# Reading an antibody interface with jMSF, mutation by mutation

The target is a fetuin-A-type cystatin domain of jMSF, an antihemorrhagic factor from the pit viper Gloydius blomhoffii. The binding site spans a helix, neighboring strands and loops, mixing charged side chains with hydrophobic ones.

Target sequence: VRGDLECDDREAKEWADQAVRYINEHKLHEYKQALNVIKNIVVVPWNGDLVAVFLKLNLLETECHVLDPTPVEKCTIRPQQNHAVEMDCDAKIMFDVETFKQDVFVKCH

Starting antibody Fv: VH: QVQLQESGPGLVKPSQTLSLTCSFSGFSLDEDGNLVGWIRQPSGKGLEWLAHIAYDDDKVYNPSLKSRLTISKDTSKNQVSLKITSVTAADTAVYFCARGNLRVPLYQSWGQGTLVTVSS VL: DIQMTQSTSSLSASVGDRVTITCRASQSIRYNLNWYQQKPGKAVKLLIYWASVLLSGVPSRFSGSGSGTDYTLTISSLQQEDFATYFCQQYRSEHWTFGQGTKLEIK

The predicted pose of the binder on its target:
């Protein structure tokens, strides 16, 4: 069993939002990134209490600097005529089913 | 350290409204993905899922009971409430609340339950 | 909506027996199924999630299997502490419905 989710399931959105929050909170880029498309999600039992989540995400750069307190949902997407910056990221989330705590690992291209 | 405790009236007369409160500690319902659900068990019978409420105030009800159920939360008090209108003897049960998560849908931590009897 | 049926409501067994408890969904639930244990006076305990994944601390004599509409919980060698009621629960739909339970009693 692969533990597949559909990309449009609520669970998939919840997982993707955790990855995007990590990217913005850890200031991996100068401007906040907004979720555009969940390209792929796979959820795999790792170790009894641990679940591994693998995400492929397409993100859009916003006009909000990462230090701006404005929630990313209210940030303007950078216009395409400025060659709007799309970014693909691979994320891995390790989630503990007992405590609901998680670790997030992200690599963007 | 997650703890949930149900409280309720014990005894309710038919046709009245049953009000239940789940008080919890060790987590905040405002944390992403968290939810609290209500499940009941009539004597000698199985578990019947009633409703749950999530961190973003999304509410889901058992469709066979939806017209009689109202779930709500007070995050400042770490409480979730359930009301059941127009009760009958069929609503006599032990009522549980439980903490779950939307990312891995399950109920990990349960209260001990509170008995509610509907009797004339 | 998805209904969960545990066809056996009560089952008698002896310590050391292999026990199988079944759960059938009214439509395919694609492994979106959890198993719980209930003992009198104790909080309900999650044993298995995603049909087959044991939580840490659950003895290895417990196992879950199945696919589509038919799922099973197996206890390979029953112990004294395993006498309890066992429930399946689906989450394929937004309505997280439970089976009616199977009570495992001492023979």
């Amino acid at each position: 069993v692969r533990g597949d989710l559909e990309c449009d399931d609520r669970e998939a959105k919840e997982w993707a939002d955790q990855a995007v929050r990590y990217i913005n909170e850890h200031k991996l880029h100068e401007y906040k990134q907004a979720l555009n498309v969940i390209k792929n999600i796979v959820v795999v039992p790792w170790n009894g209490d641990l679940v591994a989540v693998f995400l492929k995400l397409n993100l859009l750069e916003t006009e909000c600097h990462v230090l701006d307190p404005t929630p990313v949902e209210k940030c303007t997407i950078r216009p395409q005529q400025n060659h709007a910056v799309e970014m693909d990221c691979d994320a891995k989330i390790m989630f503990d089913v007992e405590t609901f705590k998680q670790d997030v690992f992200v690599k963007c291209h | 350290q997650v703890q949930l405790q149900e409280s309720g009236p014990g005894l309710v007369k038919p046709s009245q409204t049953l009000s239940l409160t789940c008080s919890f500690s060790g987590f905040s319902l405002d944390e992403d993905g968290n939810l609290v659900g209500w499940i009941r068990q009539p004597s000698g019978k199985g578990l019947e899922w009633l409703a749950h409420i999530a961190y973003d105030d999304d509410k889901v009800y058992n469709p066979s009971l939806k017209s009689r159920l109202t779930i709500s939360k007070d995050t400042s008090k770490n409480q979730v409430s359930l009301k059941i209108t127009s009760v009958t003897a069929a609503d006599t049960a032990v009522y549980f609340c439980a903490r779950g998560n939307l990312r891995v849908p399950l109920y990990q931590s349960w209260g001990q339950g509170t008995l509610v009897t509907v009797s004339s | 909506d998805i209904q969960m049926t545990q066809s056996t409501s009560s089952l008698s067994a002896s310590v050391g027996d292999r026990v199988t408890i079944t759960c059938r969904a009214s439509q395919s639930i694609r492994y979106n199924l959890n198993w719980y244990q209930q003992k009198p006076g104790k909080a309900v305990k999650l044993l298995i999630y995603w049909a087959s994944v044991l939580l840490s601390g659950v003895p290895s004599r417990f196992s879950g299997s199945g696919s589509g509409t038919d799922y099973t919980l197996t206890i390979s060698s029953l112990q004294q502490e395993d006498f309890a009621t066992y429930f399946c629960q689906q989450y394929r739909s937004e309505h997280w419905t439970f089976g009616q339970g199977t009570k495992l009693e001492i023979k």

All structures and binding effects here are computed predictions, not experimental measurements. Antibody residues carry a VH or VL label, and unlabelled residues belong to the target. Numbering is sequential along each chain. Each variant is compared with the parent sequence, the best design up to that point.

## Variant 1

Q: VH Q108, in CDR-H3, rests against the target's E98 and F100. What does VH Q108→R do to binding?

A: It strengthens predicted binding and joins the parent sequence. Arginine keeps both neighbors, reaches V97 and forms a salt bridge with E98. Positive charge probably suits this acidic spot.

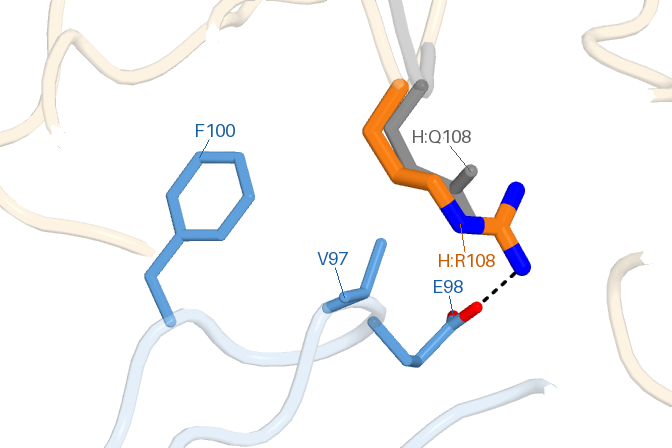
VH Q108→R beside V97, E98 and F100, with the old side chain gray, the new one orange and target residues blue. Throughout, dashed lines are the polar contacts of just the one model drawn; the description keeps to bonds found in a majority of the models.

## Variant 2

Q: VH N101 contacts F95 and F100, and VL Y31 meets R2 and D4. VH R103 lies against F95 and helix residues E14, W15 and Q18, and hydrogen-bonds to Q102. Would VH N101→S, VH R103→L and VL Y31→D strengthen binding?

A: No, predicted binding stays about the same, and the parent sequence stands. Leucine loses the Q102 bond but preserves the packing, apparently mimicking arginine's hydrocarbon stem. Serine retains only F100, and aspartate sits near the like-charged D4.

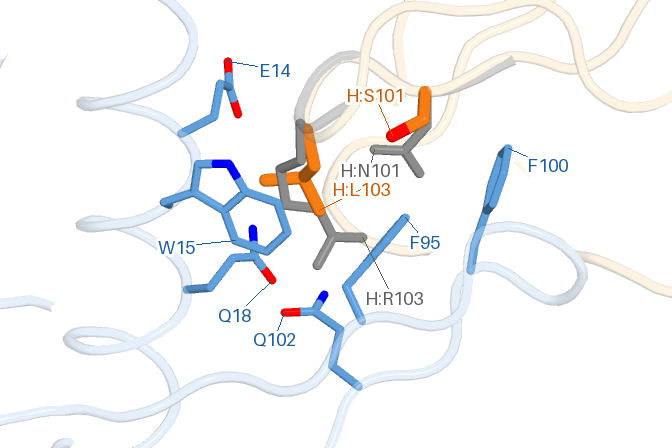
VH R103→L and VH N101→S with E14, W15, Q18, F95 and F100.

## Variant 3

Q: VH R103 lines the helix, and VL R92 pairs with D9. How does VH R103→I with VL R92→T stack up against the parent sequence?

A: Behind it, in the model. Isoleucine keeps the helix contacts but loses F95, Q102 and a backbone hydrogen bond to W15, while threonine gives up D9. Isoleucine's branch near the backbone may fit poorly, though neither mutation is tested alone.

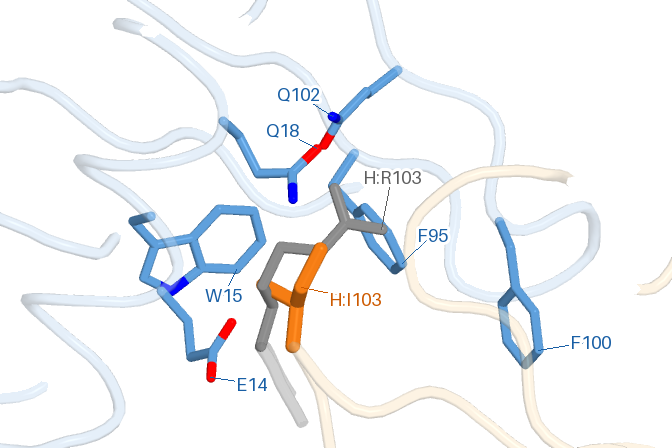
VH R103→I with E14, W15, Q18, F95 and Q102.

## Variant 4

Q: VL L55 skims G48, D49 and V97, while VL R92 bridges to D9. What are VL L55→T and VL R92→E likely to do to binding?

A: Likely nothing, the model predicts. Threonine grazes D49, and glutamate finds no lasting partner. The D9 bridge looks dispensable, which points toward isoleucine as the problem in variant 3.

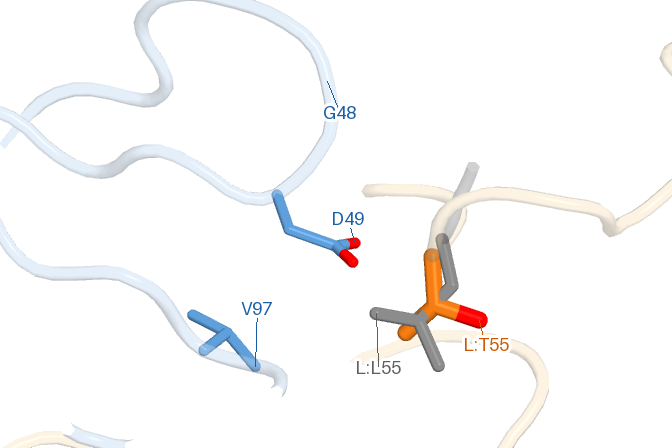
VL L55→T near G48, D49 and V97.

## Variant 5

Q: VH Y55 hydrogen-bonds to E14, which VH R103 also contacts. VL R30 hydrogen-bonds to R2 and D4 and forms salt bridges with E6 and D9. Tighter or looser after VH Y55→W, VH R103→L and VL R30→K?

A: Looser, by prediction. Tryptophan trades E14 for R21, leucine loses Q102, and lysine makes only glancing contact. Since variant 2 tolerates the leucine, the other mutations are likelier causes.

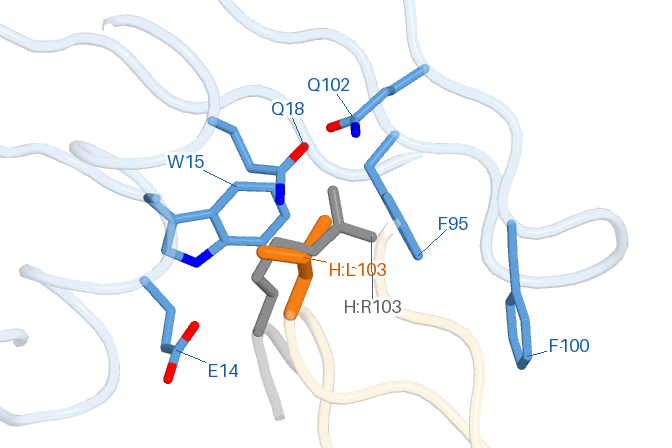
VH R103→L among E14, W15, Q18, F95 and Q102.

## Variant 6

Q: VH D32 contacts F100 and pairs with K101, VH G100 grazes F100, and VH N101 meets F95 and F100. Up, down, or flat: binding after VH D32→I, VH G100→D and VH N101→M?

A: Predicted binding is sharply down. The model cannot place this antibody reliably, so contacts offer no explanation. Replacing glycine with a charged residue beside an aromatic ring is one plausible cost.

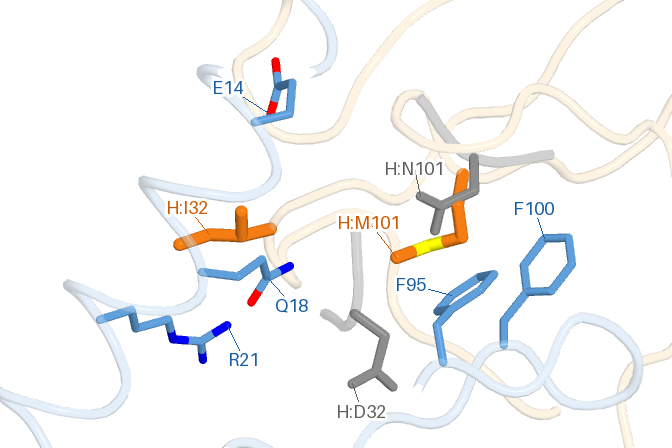
VH D32→I and VH N101→M near Q18, R21, F95 and F100, with the old binder overlaid on the new pose.

## Variant 7

Q: Framework residue VL Y49 touches V51 and V97 and hydrogen-bonds to the G48 backbone. VL W50 covers R2, V43, P45 and V51. What do VL Y49→L and VL W50→M do to binding?

A: They weaken it in the model. Leucine retains only V97, and methionine only R2 and V51. Broad rings probably cover this hydrophobic surface better, and leucine lacks tyrosine's hydrogen-bonding hydroxyl.

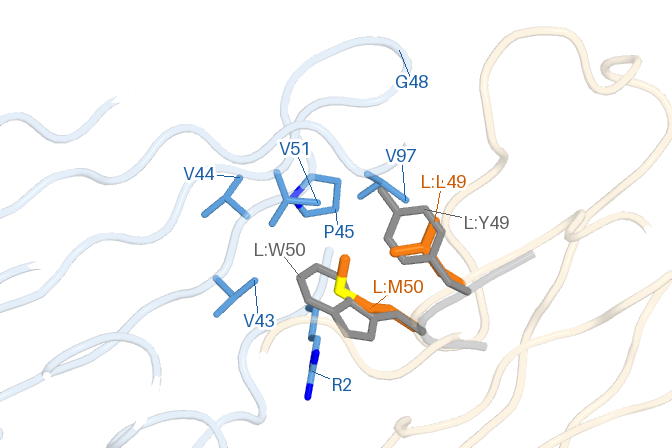
VL W50→M and VL Y49→L with V43, P45, G48, V51 and V97.

## Variant 8

Q: VH R103 lies along the helix, while VL R30 and VL Y31 hold the target's N-terminal stretch. With VH R103→L, VL R30→K and VL Y31→D, would binding get stronger?

A: No, it is predicted to weaken. Leucine loses F95 and Q102, aspartate has no stable partner, and lysine drops the salt bridges. Variant 2 tolerates the other two mutations, so suspicion falls on lysine, which keeps arginine's charge without its hydrogen-bonding geometry.

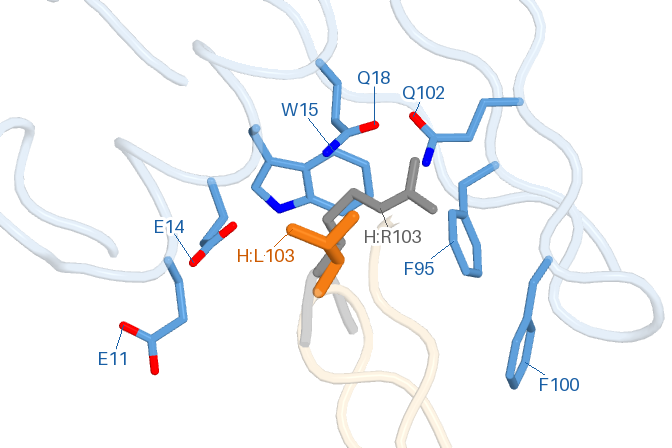
VH R103→L with E11, E14, W15, Q18 and F95.

## Variant 9

Q: VH N101 sits against F95 and F100, and VH L102 against E14. How does VH N101→H with VH L102→T compare with the parent sequence?

A: Ahead on predicted binding, so both mutations carry forward. Histidine meets the same phenylalanines, and threonine hydrogen-bonds to E14. A ring among aromatics and a hydroxyl beside a carboxylate both make sense, but their contributions cannot be separated.

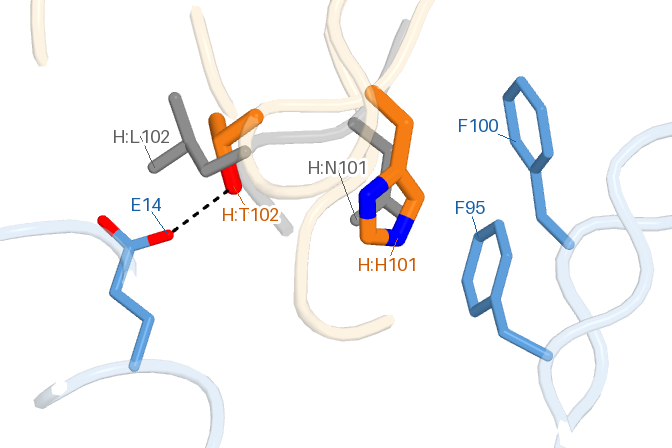
VH N101→H and VH L102→T with E14, F95 and F100.

## Variant 10

Q: VH D32 now hydrogen-bonds to Q18 and pairs with R21, while VH N34 brushes F100. What are VH D32→P and VH N34→E likely to do?

A: Little, by prediction, so neither is kept. Proline gives up both polar interactions, and glutamate still only brushes F100. Salt bridges gained elsewhere, including VH R108 with E98, may compensate.

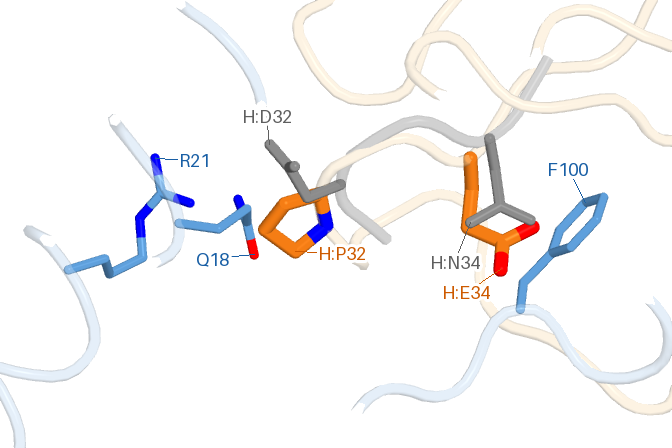
VH D32→P and VH N34→E near Q18, R21 and F100.

## Variant 11

Q: VH D32 engages Q18 and R21, while VL Y31 now lacks a consistent partner. Tighter or looser after VH D32→P and VL Y31→D?

A: Neither, really, in the model. Proline rests on R21, and the new aspartate pairs with R2. That favorable charge match brings no evident net gain.

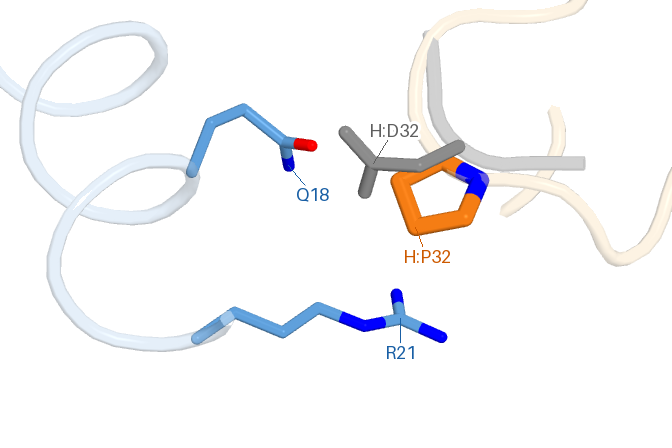
VH D32→P beside Q18 and R21.

## Variant 12

Q: VH R99 contacts F100 and hydrogen-bonds to the T99 backbone. VH T102 bonds to E14, and VH R103 to Q102. Up, down, or flat after VH R99→I, VH T102→N and VH R103→L?

A: Computed binding is far down. These hydrogen bonds all vanish, although leucine lies against E14, W15 and F95. Removing so much polar anchoring probably unsettles CDR-H3.

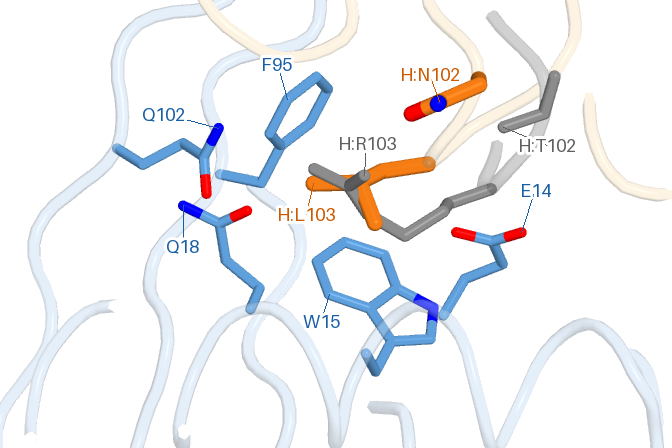
VH R103→L and VH T102→N with E14, W15, Q18, F95 and Q102.

## Variant 13

Q: VH D32 interacts with Q18 and R21. What does VH D32→P do alone?

A: Nothing notable; predicted binding holds steady. Proline only skims those residues. The aspartate switches partners between models, which suggests it is not a firm anchor.

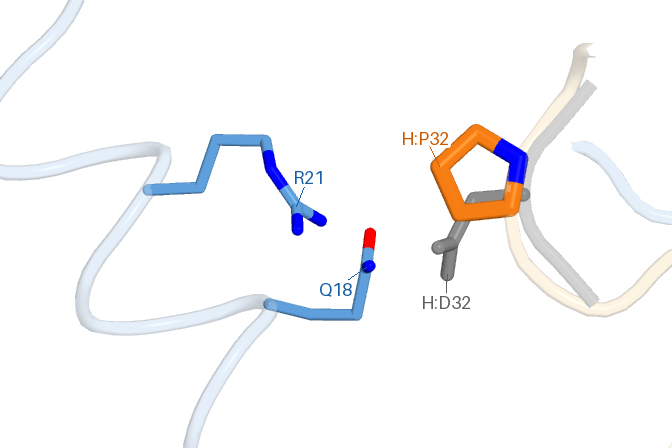
VH D32→P with Q18 and R21.

## Variant 14

Q: VH N34 grazes F100, and VL Y31 has no regular contact. Would VH N34→E and VL Y31→D strengthen binding?

A: No, it is expected to stay about the same. Glutamate stays at the edge of F100, and aspartate does not repeat its R2 bridge. Both positions seem peripheral.

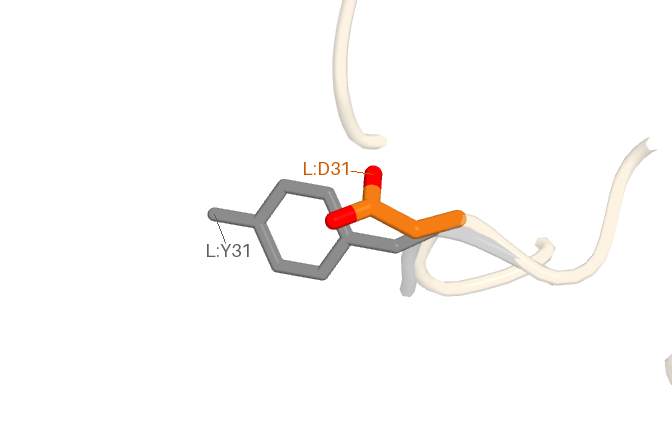
VL Y31→D, with no target residue close enough to draw.

## Variant 15

Q: VH R99 holds F100 and the T99 backbone. How does VH R99→M stack up against the parent sequence?

A: Probably behind it, though the prediction is uncertain. Methionine keeps the F100 contact but cannot donate the hydrogen bond, suggesting that arginine's polar tip matters too.

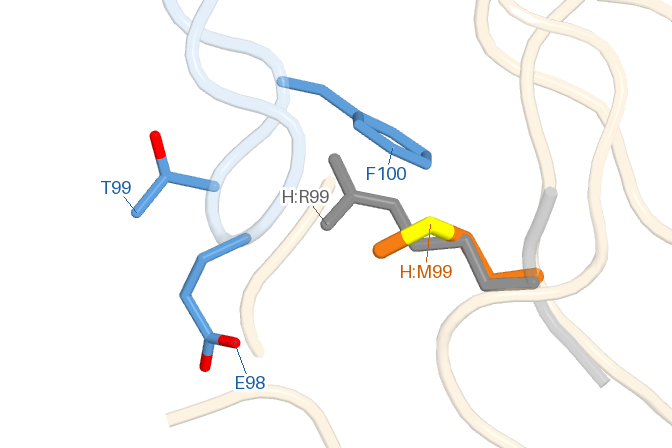
VH R99→M beside E98, T99 and F100.

## Variant 16

Q: VH D32 engages Q18 and R21, VH R103 spans the helix and Q102, and VL R30 now pairs with D4. What are VH D32→Y, VH R103→V and VL R30→N likely to do to binding?

A: Diminish it greatly, the model predicts. Tyrosine meets E14, Q18 and R21, but valine loses Q18 and Q102, and asparagine swaps the D4 salt bridge for a backbone bond. Lost reach and positive charge may both contribute.

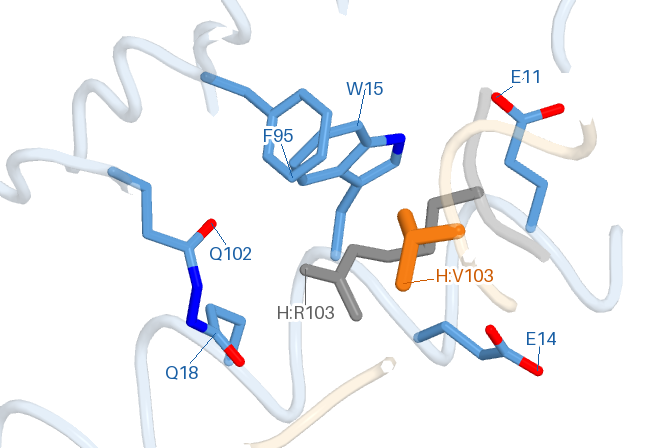
VH R103→V with E14, W15, Q18 and Q102.

## Variant 17

Q: VH D32 contacts Q18 and R21, VH N34 brushes F100, and VL Y91 leans on R2. Tighter or looser after VH D32→P, VH N34→E and VL Y91→T?

A: Slightly tighter, by prediction, and all three enter the parent sequence. Proline settles against R21 and glutamate against F100, while threonine makes no lasting contact. Comparison with variant 10 suggests that VL Y91→T tips the balance in this combination, perhaps indirectly.

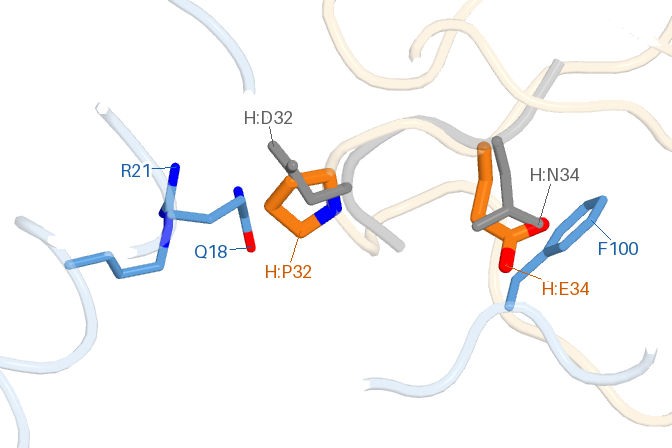
VH D32→P and VH N34→E with Q18, R21 and F100.

## Variant 18

Q: VH G100 grazes F100, VH T102 bonds to E14, and VL L54 skims G48. Up, down, or flat after VH G100→L, VH T102→N and VL L54→S?

A: Down, in the model. The new residues keep the same partners, so their contacts explain little. VH L106 does lose F100, perhaps because replacing glycine reshapes the loop.

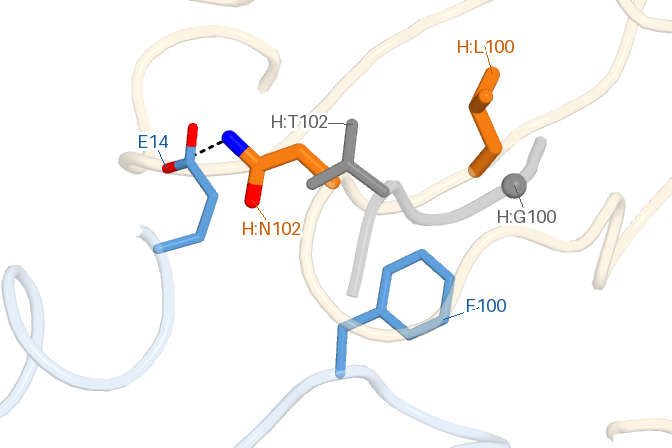
VH T102→N and VH G100→L near E14 and F100.

## What this target wants

Variant 17 is the best design overall, with predicted binding far better than at the start. It carries VH D32→P, VH N34→E, VH N101→H, VH L102→T, VH Q108→R and VL Y91→T.

Final sequence: VH: QVQLQESGPGLVKPSQTLSLTCSFSGFSLDEPGELVGWIRQPSGKGLEWLAHIAYDDDKVYNPSLKSRLTISKDTSKNQVSLKITSVTAADTAVYFCARGHTRVPLYRSWGQGTLVTVSS VL: DIQMTQSTSSLSASVGDRVTITCRASQSIRYNLNWYQQKPGKAVKLLIYWASVLLSGVPSRFSGSGSGTDYTLTISSLQQEDFATYFCQQTRSEHWTFGQGTKLEIK

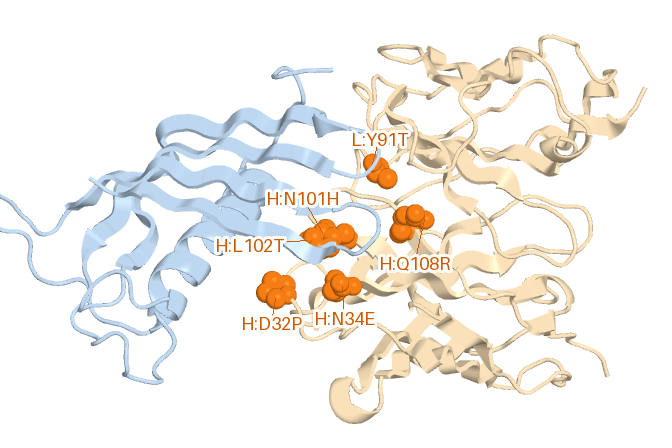
The final complex, with the target pale blue, the binder pale orange and mutated side chains as orange spheres.

The predictions favor a CDR-H3 that combines aromatic packing with polar anchors. VH H101, VH V104 and VH L106 together cover W15, F95 and F100, while VH T102 offers E14 a hydroxyl. Arginine is favored at VH 108 beside E98, and probably at VH 99 for the T99 backbone. At VH 103, arginine spans the helix and reaches Q102, though leucine is tolerated in one combination.

On the light chain, the predictions favor aromatic VL Y49 and VL W50 over the patch around V51. They also lean toward arginine at VL 30, although it has no steady contact in the final model. VH 32, VH 34 and VL 31 are more forgiving.

The mutations to avoid are isoleucine or valine at VH 103, larger residues in place of VH G100, asparagine at VH 102, and loss of the VL aromatic pair. Each appears only in combinations predicted to bind less well, so the individual costs remain uncertain.